Substitutions in a minibinder against a Micromonospora nuclear transport factor 2 family protein

The target is a nuclear transport factor 2 family protein from Micromonospora, or possibly one domain of it.

Target sequence: MTTENKSIVKRALAGLVETGDVDTLASFLSDDFVHHRPDSTSTRAEWLAAVRAALGPTAGMQVDILHLLADGDHVVVHSRRRLPDGGSEIVVVDVLRIADGSIAEAWEIIEPVAHAAANVTWWESAPR

The binder, a 68-residue miniprotein, starts as: MSELEKLEARAAKLTEEQQKDLPAKLSNLRRLKNNPEGGMADEDRIEIAEPAFELIEKRVERYEKENQ

Predicted complex (target, then binder):
């Protein structure tokens, strides 16, 4: 059976299907929510501002959820996202920590499909 | 005949401005409901898809009322 933590994330994902409903997304986050990128950390307010700013540029985005996995307090969402009209495509992994019925912390990895082949050889010097 | 097909038909009658991102949202929902690509269990898929359908339906209903 799915855990309660998995169900919280599933409801949050359903809310994100409707464009422009950032307030519904915010309701799933703890007050002290923290969002991590490989190079930066954002507070709840900073991250929600970034999500709001992205709504226009990502309007019409295609989303495919590929895997949803849970272990203990952590849930992993593996998705593919593509902008309309042959636009940019990314693969995303979100690792979410659940605390007290809310999403308390997230680690997000984004891989642009256009760069994926070059990324396999990450130890090589950057091309000119 | 399906509830999703009925919702798609209702959305197609909205103004172009109201439809904006609805075709993409409905396409995302259709792939989620039918999902040949994902490794998710059916239970997980349904638990996302049902609330997502309801959210989209409420938006379509709001626009239909505005057009009356």
């Amino acid at each position: 059976m799915t855990t309660e933590n998995k169900s919280i994330v599933k409801r949050a994902l359903a809310g994100l299907v409707e464009t422009g409903d950032v307030d519904t997304l915010a309701s799933f986050l703890s007050d002290d929510f923290v969002h991590h990128r490989p190079d930066s950390t954002s507070t709840r307010a900073e991250w929600l501002a970034a999500v709001r700013a992205a709504l226009g540029p990502t309007a019409g985005m295609q989303v495919d959820i590929l895997h949803l996995l849970a272990d203990g307090d952590h849930v992993v969402v593996h998705s593919r996202r593509r902008l309309p009209d042959g636009g940019s495509e990314i693969v995303v992994v979100d690792v979410l920590r659940i605390a007290d019925g809310s999403i308390a912390e997230a680690w997000e990895i984004i891989e642009p499909v256009a760069h994926a082949a070059a990324n396999v050889t990450w130890w090589e010097s950057a091309p000119r | 005949m399906s509830e999703l097909e009925k919702l798609e038909a209702r959305a197609a009658k909205l103004t172009e401005e109201q439809q904006k991102d609805l075709p993409a949202k409905l396409s995302n929902l259709r792939r989620l409901k039918n999902n040949p690509e994902g490794g998710m269990a059916d239970e997980d898929r349904i638990e996302i898809a049902e609330p997502a359908f309801e959210l989209i339906e409420k938006r379509v209903e709001r626009y239909e009322k505005e057009n009356q």

The site combines a helical face of the target, including K6, K10, A14 and E18, with a strand running from Q62 to L68. The binder's second helix lies by the start of that strand, the following loop runs along it, and the third helix covers the helical face. Plausible as they may be, all structures and binding effects described here are computed, not measured. Each design is made from, and compared with, the best design so far.

Predicted affinity improves with D21E/S27D/P51Y. Binder P51 rested on target A14, whereas the tyrosine lies against target K10 and R11 and hydrogen bonds to R11. An aromatic ring plausibly suits the long aliphatic stems of these basic residues. Binder E21 also reaches target A59, while position 27 makes no steady contact. The credit cannot be divided, and all three substitutions are carried forward.

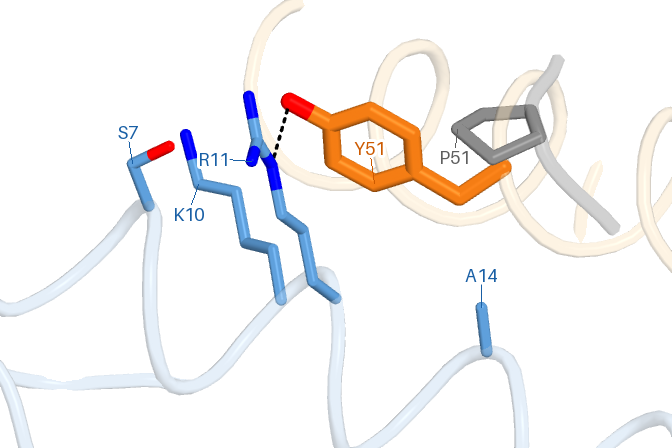
P51Y beside target K10, R11 and A14, with the old side chain in gray, the new one in orange and target residues in blue. The close-ups each come from a single predicted structure, whose polar contacts are dashed; the text counts only contacts that most of the models share.

The E21Q/N28D/E37Q variant's modelled grip is far looser than before. Binder N28 hydrogen bonds to the backbone of target V17, M61 and V63, but aspartate keeps only the V63 bond. An amide can both donate and accept hydrogen bonds, whereas a carboxylate only accepts, which may explain the loss. The two new glutamines pack much as the glutamates did.

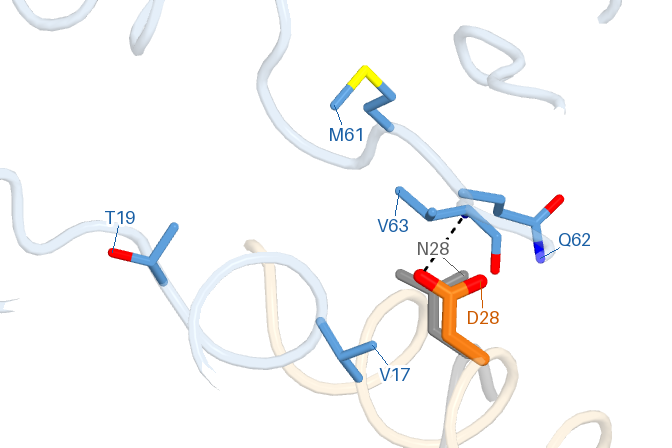
N28D with target V17, M61, Q62 and V63.

If E21D/E47M/I56R is introduced, binding is predicted to weaken sharply. Methionine at 47 still touches target K10 but cannot form the glutamate's salt bridge, and the shorter binder D21 no longer reaches target A59. Binder R56 gains a salt bridge with target E18, evidently without offsetting whatever is lost.

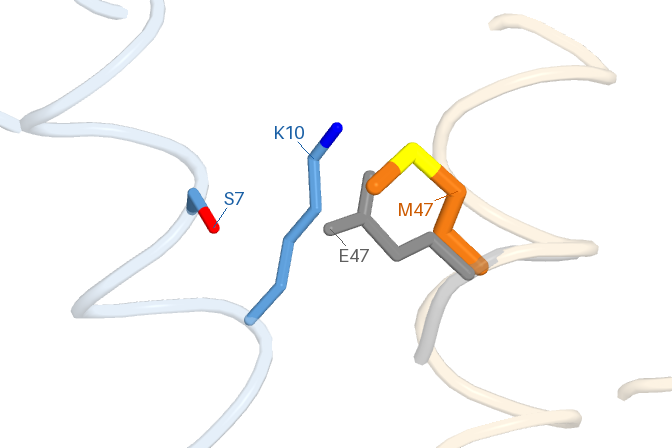
E47M with target S7 and K10.

For E50K/F53H, we would expect stronger binding than that of the best design so far. Both positions lie in the third helix, and neither touches the target steadily before or after, so the contacts do not explain the gain. Both substitutions are kept.

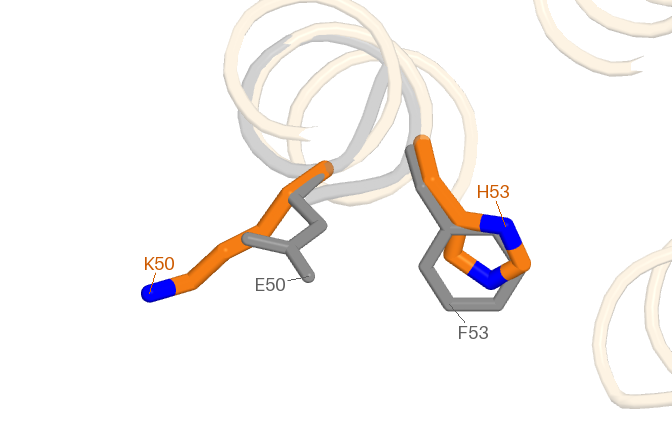
E50K and F53H, with no target residue close enough to be drawn.

D27E/A49S/Y51L yields a binder predicted to grip less firmly. Leucine at 51 still leans on target R11 but lacks the hydroxyl that hydrogen bonded to it. Position 27 only grazes target Q62, and position 49 stays out of contact. Binder R31 also loses its bond to the backbone of target V63, so the cost need not lie at 51.

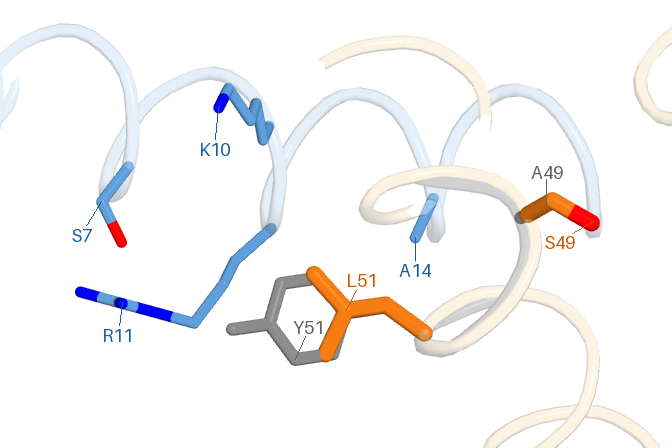
Y51L and A49S near target K10, R11 and A14.

Computed affinity is compromised by E47D/L55Y. Aspartate at 47 preserves the salt bridge with target K10. Tyrosine at 55 keeps the leucine's contacts with target A14 and E18, exchanges target D21 for T24, and hydrogen bonds to the backbone of target R11. However, binder K25 loses its salt bridge with target E18, which may mean that the larger ring disturbs its surroundings.

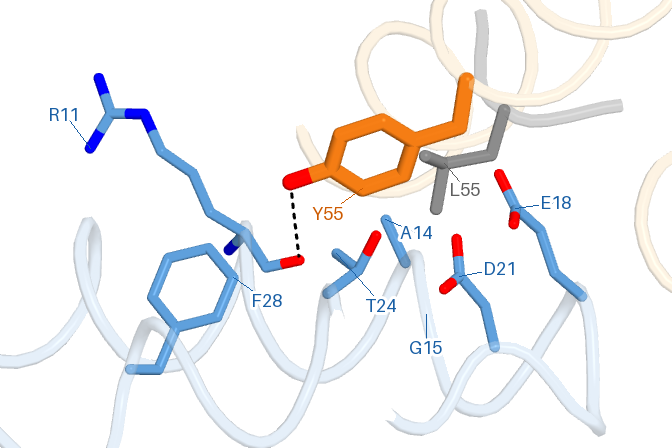
L55Y among target R11, A14, E18, D21 and T24.

The predicted grip of Y51S/A52F/R59K is much looser. Serine at 51 gives up the contact with target R11, and lysine at 59 does not reproduce the arginine's salt bridge with target E18. Phenylalanine at 52 meets target A14 and V17, as alanine did. Its bulk may push the partners apart, since binder N28 also loses its bond to the backbone of target V17.

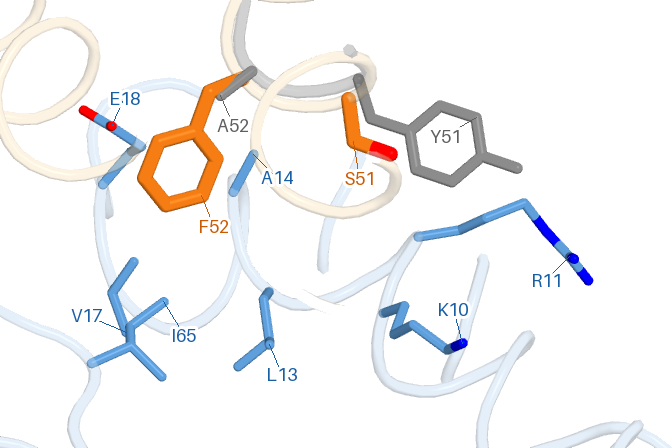
A52F and Y51S facing target K10, R11, A14 and V17.

With K25S/L29W/I48Y, binding is expected to weaken greatly. Binder I48 sits against target K10, L13 and I65, a largely nonpolar patch. Tyrosine extends further, to target A14 and a hydrogen bond with E18, but may be too large, as binder N28 loses contacts with target V17 and V63. Serine at 25 hydrogen bonds to the target backbone but forfeits the salt bridge with target E18, which binder W29 only brushes.

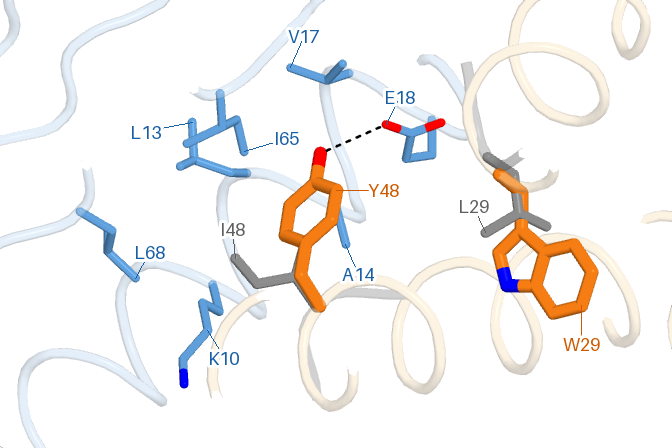
I48Y and L29W with target K10, L13, V17, E18 and I65.

The N28D/D44K/I48Y variant should, by prediction, bind far more weakly than the best design so far. It has no reliable modelled pose, so its contacts cannot be read. Binder D44 had formed salt bridges with target K6 and K10, and a lysine there would probably be repelled by both. The other two substitutions have each already appeared in a much weaker design.

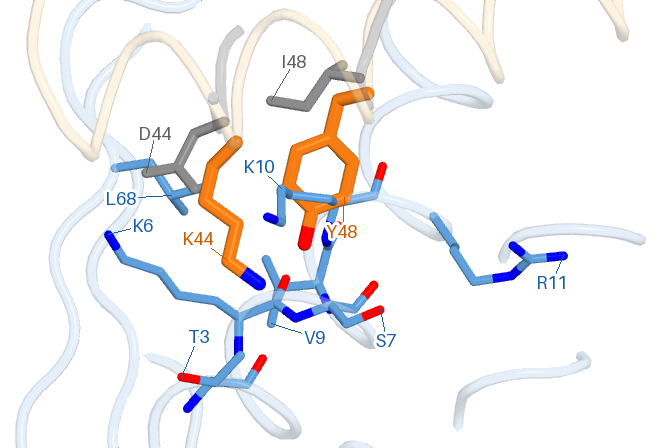
I48Y and D44K, laid onto the earlier design's pose, near target K6, K10 and L68.

N28Q/Y51H/L55F gives a binder with a much less firm modelled grip. Glutamine retains the amide at 28, yet of the bonds to the target backbone it keeps only that to V63, suggesting that length matters as well as chemistry. Histidine at 51 touches target R11 without hydrogen bonding to it. Phenylalanine at 55 spreads onto target G15, T24 and F28, but this broader contact does not rescue the design.

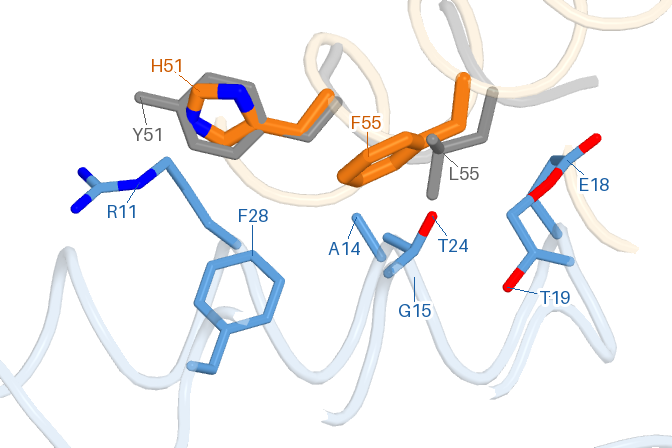
L55F and Y51H with target R11, A14, E18, T24 and F28.

For T15P/P23A/N35F, predicted affinity is improved. None of these positions contacts the target steadily, before or after. Elsewhere, binder G39 and M40 gain backbone hydrogen bonds with target L66, pairing the loop with the strand. An indirect effect on the binder's shape is possible, although the same bonds also appear in weaker designs. All three substitutions are carried forward.

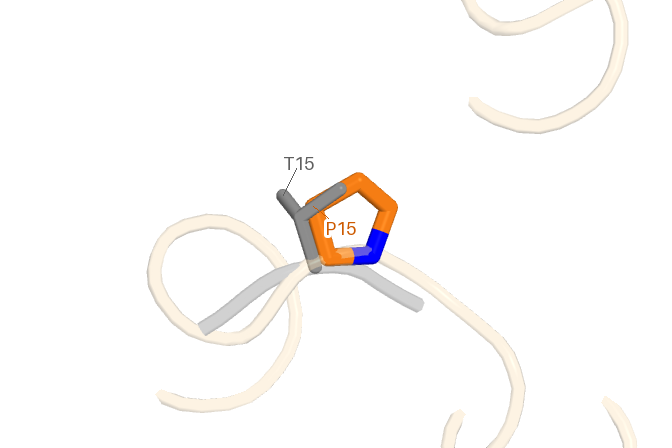
T15P, with no target residue near enough to be shown.

The Y51H/R59S variant's computed hold on the target is looser than before. Histidine at 51 touches target R11 but not K10, where tyrosine covered both. Serine at 59 is short and uncharged, so the salt bridge with target E18 disappears. Binder K25 pairs with that glutamate instead, while losing its hydrogen bonds to the target's E18 backbone and T19.

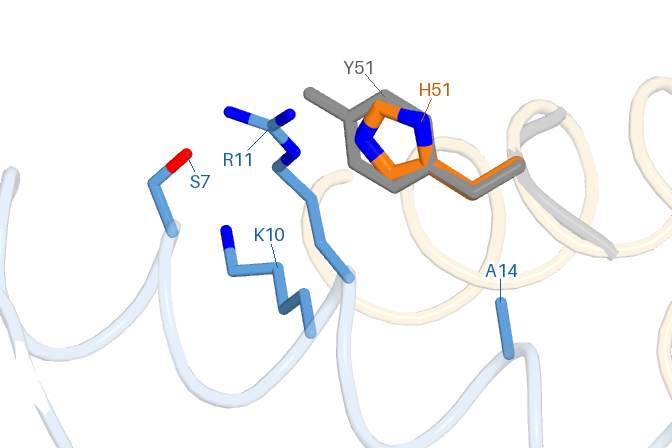
Y51H near target K10, R11 and A14.

If A24G/I56A is introduced, predicted binding weakens. Both substitutions remove nonpolar contact: the methyl group of binder A24 had rested on target G60, and alanine at 56 hardly reaches target E18, against which isoleucine packed. Glycine may also make the second helix less stable.

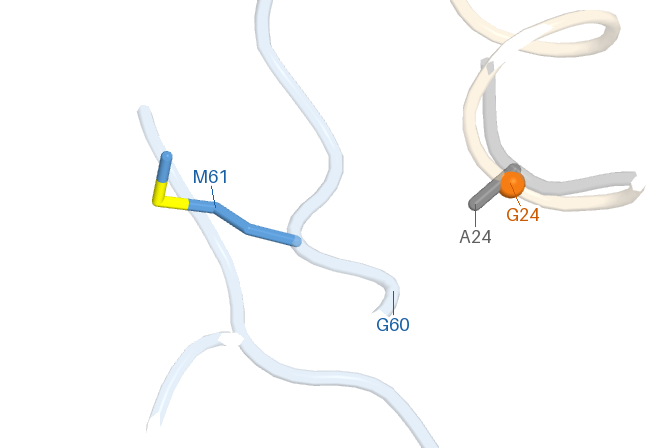
A24G beside target G60 and M61.

For E47L/R59K, we would expect weaker binding than for the best design so far. Leucine at 47 keeps contact with target K10 but loses the charge pair. Lysine at 59 retains the positive charge yet again fails to bridge to target E18, perhaps because it lacks arginine's reach and broad guanidinium group.

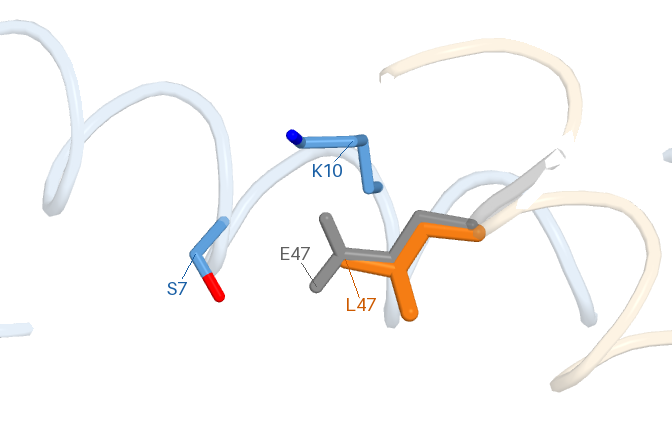
E47L with target S7 and K10.

E47D/I56V/R59E produces a binder predicted to hold the target less firmly. Aspartate at 47 once more keeps the salt bridge with target K10, so the clearer changes lie around target E18. Valine at 56 scarcely touches it, and glutamate at 59 replaces an attraction with a likely repulsion.

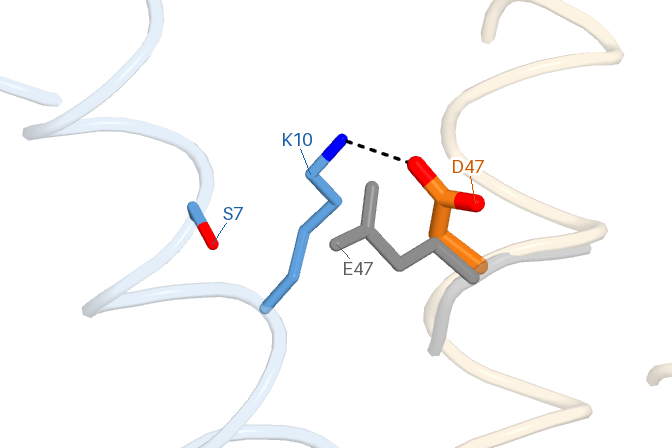
E47D with target S7 and K10.

Predicted affinity is essentially unaltered by P15T/A49S/Y51L, and the design is not carried forward. Positions 15 and 49 remain out of contact, while leucine at 51 keeps target R11 and loses K10. Unless the effects cancel, neither the proline nor the tyrosine is indispensable. A49S/Y51L accompanied a loss earlier, but alongside D27E and in a background where binder Y51 hydrogen bonded to target R11.

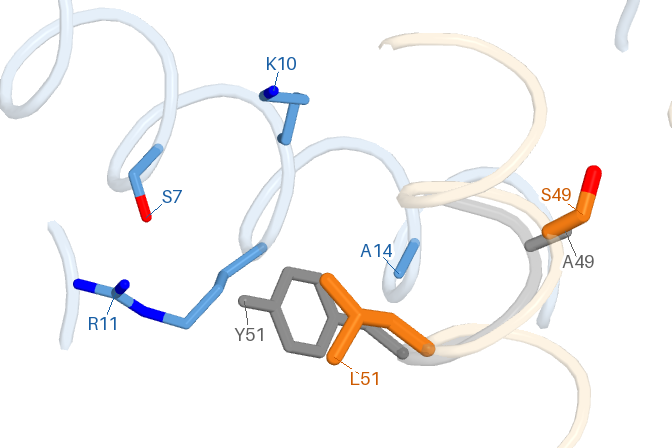
Y51L and A49S beside target K10, R11 and A14.

The K25E/E47Q/L55V variant's modelled grip is looser. Glutamate at 25 brings a negative charge close to target E18 and loses the lysine's hydrogen bonds to that residue's backbone and to target T19. Glutamine at 47 cannot form a salt bridge with target K10. Valine at 55 keeps only target E18, giving up target A14, D21 and T24. Any of these changes could contribute.

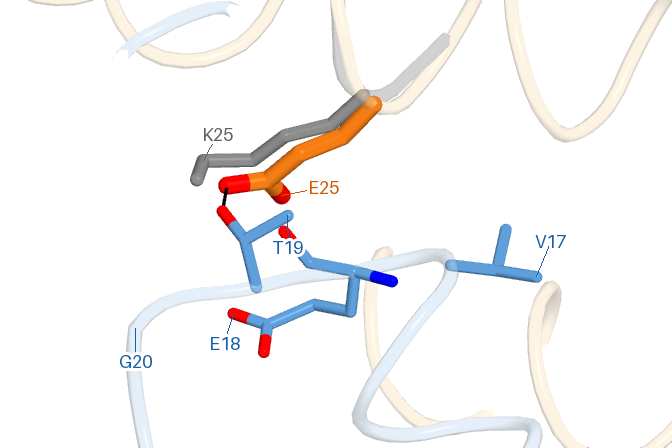
K25E near target E18 and T19.

The best design overall carries D21E/S27D/P51Y, E50K/F53H and T15P/P23A/N35F, and is predicted to bind far better than the starting design, with a confidently modelled interface.

Final sequence: MSELEKLEARAAKLPEEQQKELAAKLDNLRRLKNFPEGGMADEDRIEIAKYAHELIEKRVERYEKENQ

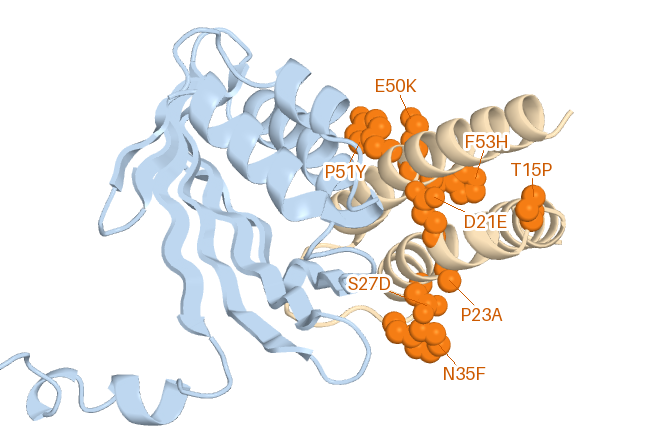
The whole final complex, with the target in pale blue, the binder in pale orange and side chains that differ from the start as orange spheres.

Because substitutions always came in groups, what this target wants must be inferred from recurring patterns. Along the strand, the predictions favor asparagine at binder position 28, which bonds to the backbone of target V17, M61 and V63; every design replacing it fares far worse. Beside it, binder R31 pairs with target D64, and the backbone of binder G39 and M40 with target L66, though these positions were never varied.

On the helical face, the predictions favor complementary charges: binder D44 and E47 opposite the target's K6 and K10 patch, and binder K25 and R59 by target E18. Between these, they favor nonpolar side chains of modest size, namely binder I48, A52, L55 and I56, with A24 over target G60. Position 51 appears to suit a side chain large enough to lie against target R11, with tyrosine retained and leucine tolerated in one background.

The predictions argue against reversing or removing those charges, placing aromatic rings at 48, 52 or 55, and trimming the side chains at 24, 55 or 56. Added contacts do not ensure stronger predicted binding, and positions away from the interface deserve attention, since two of the improvements arise there.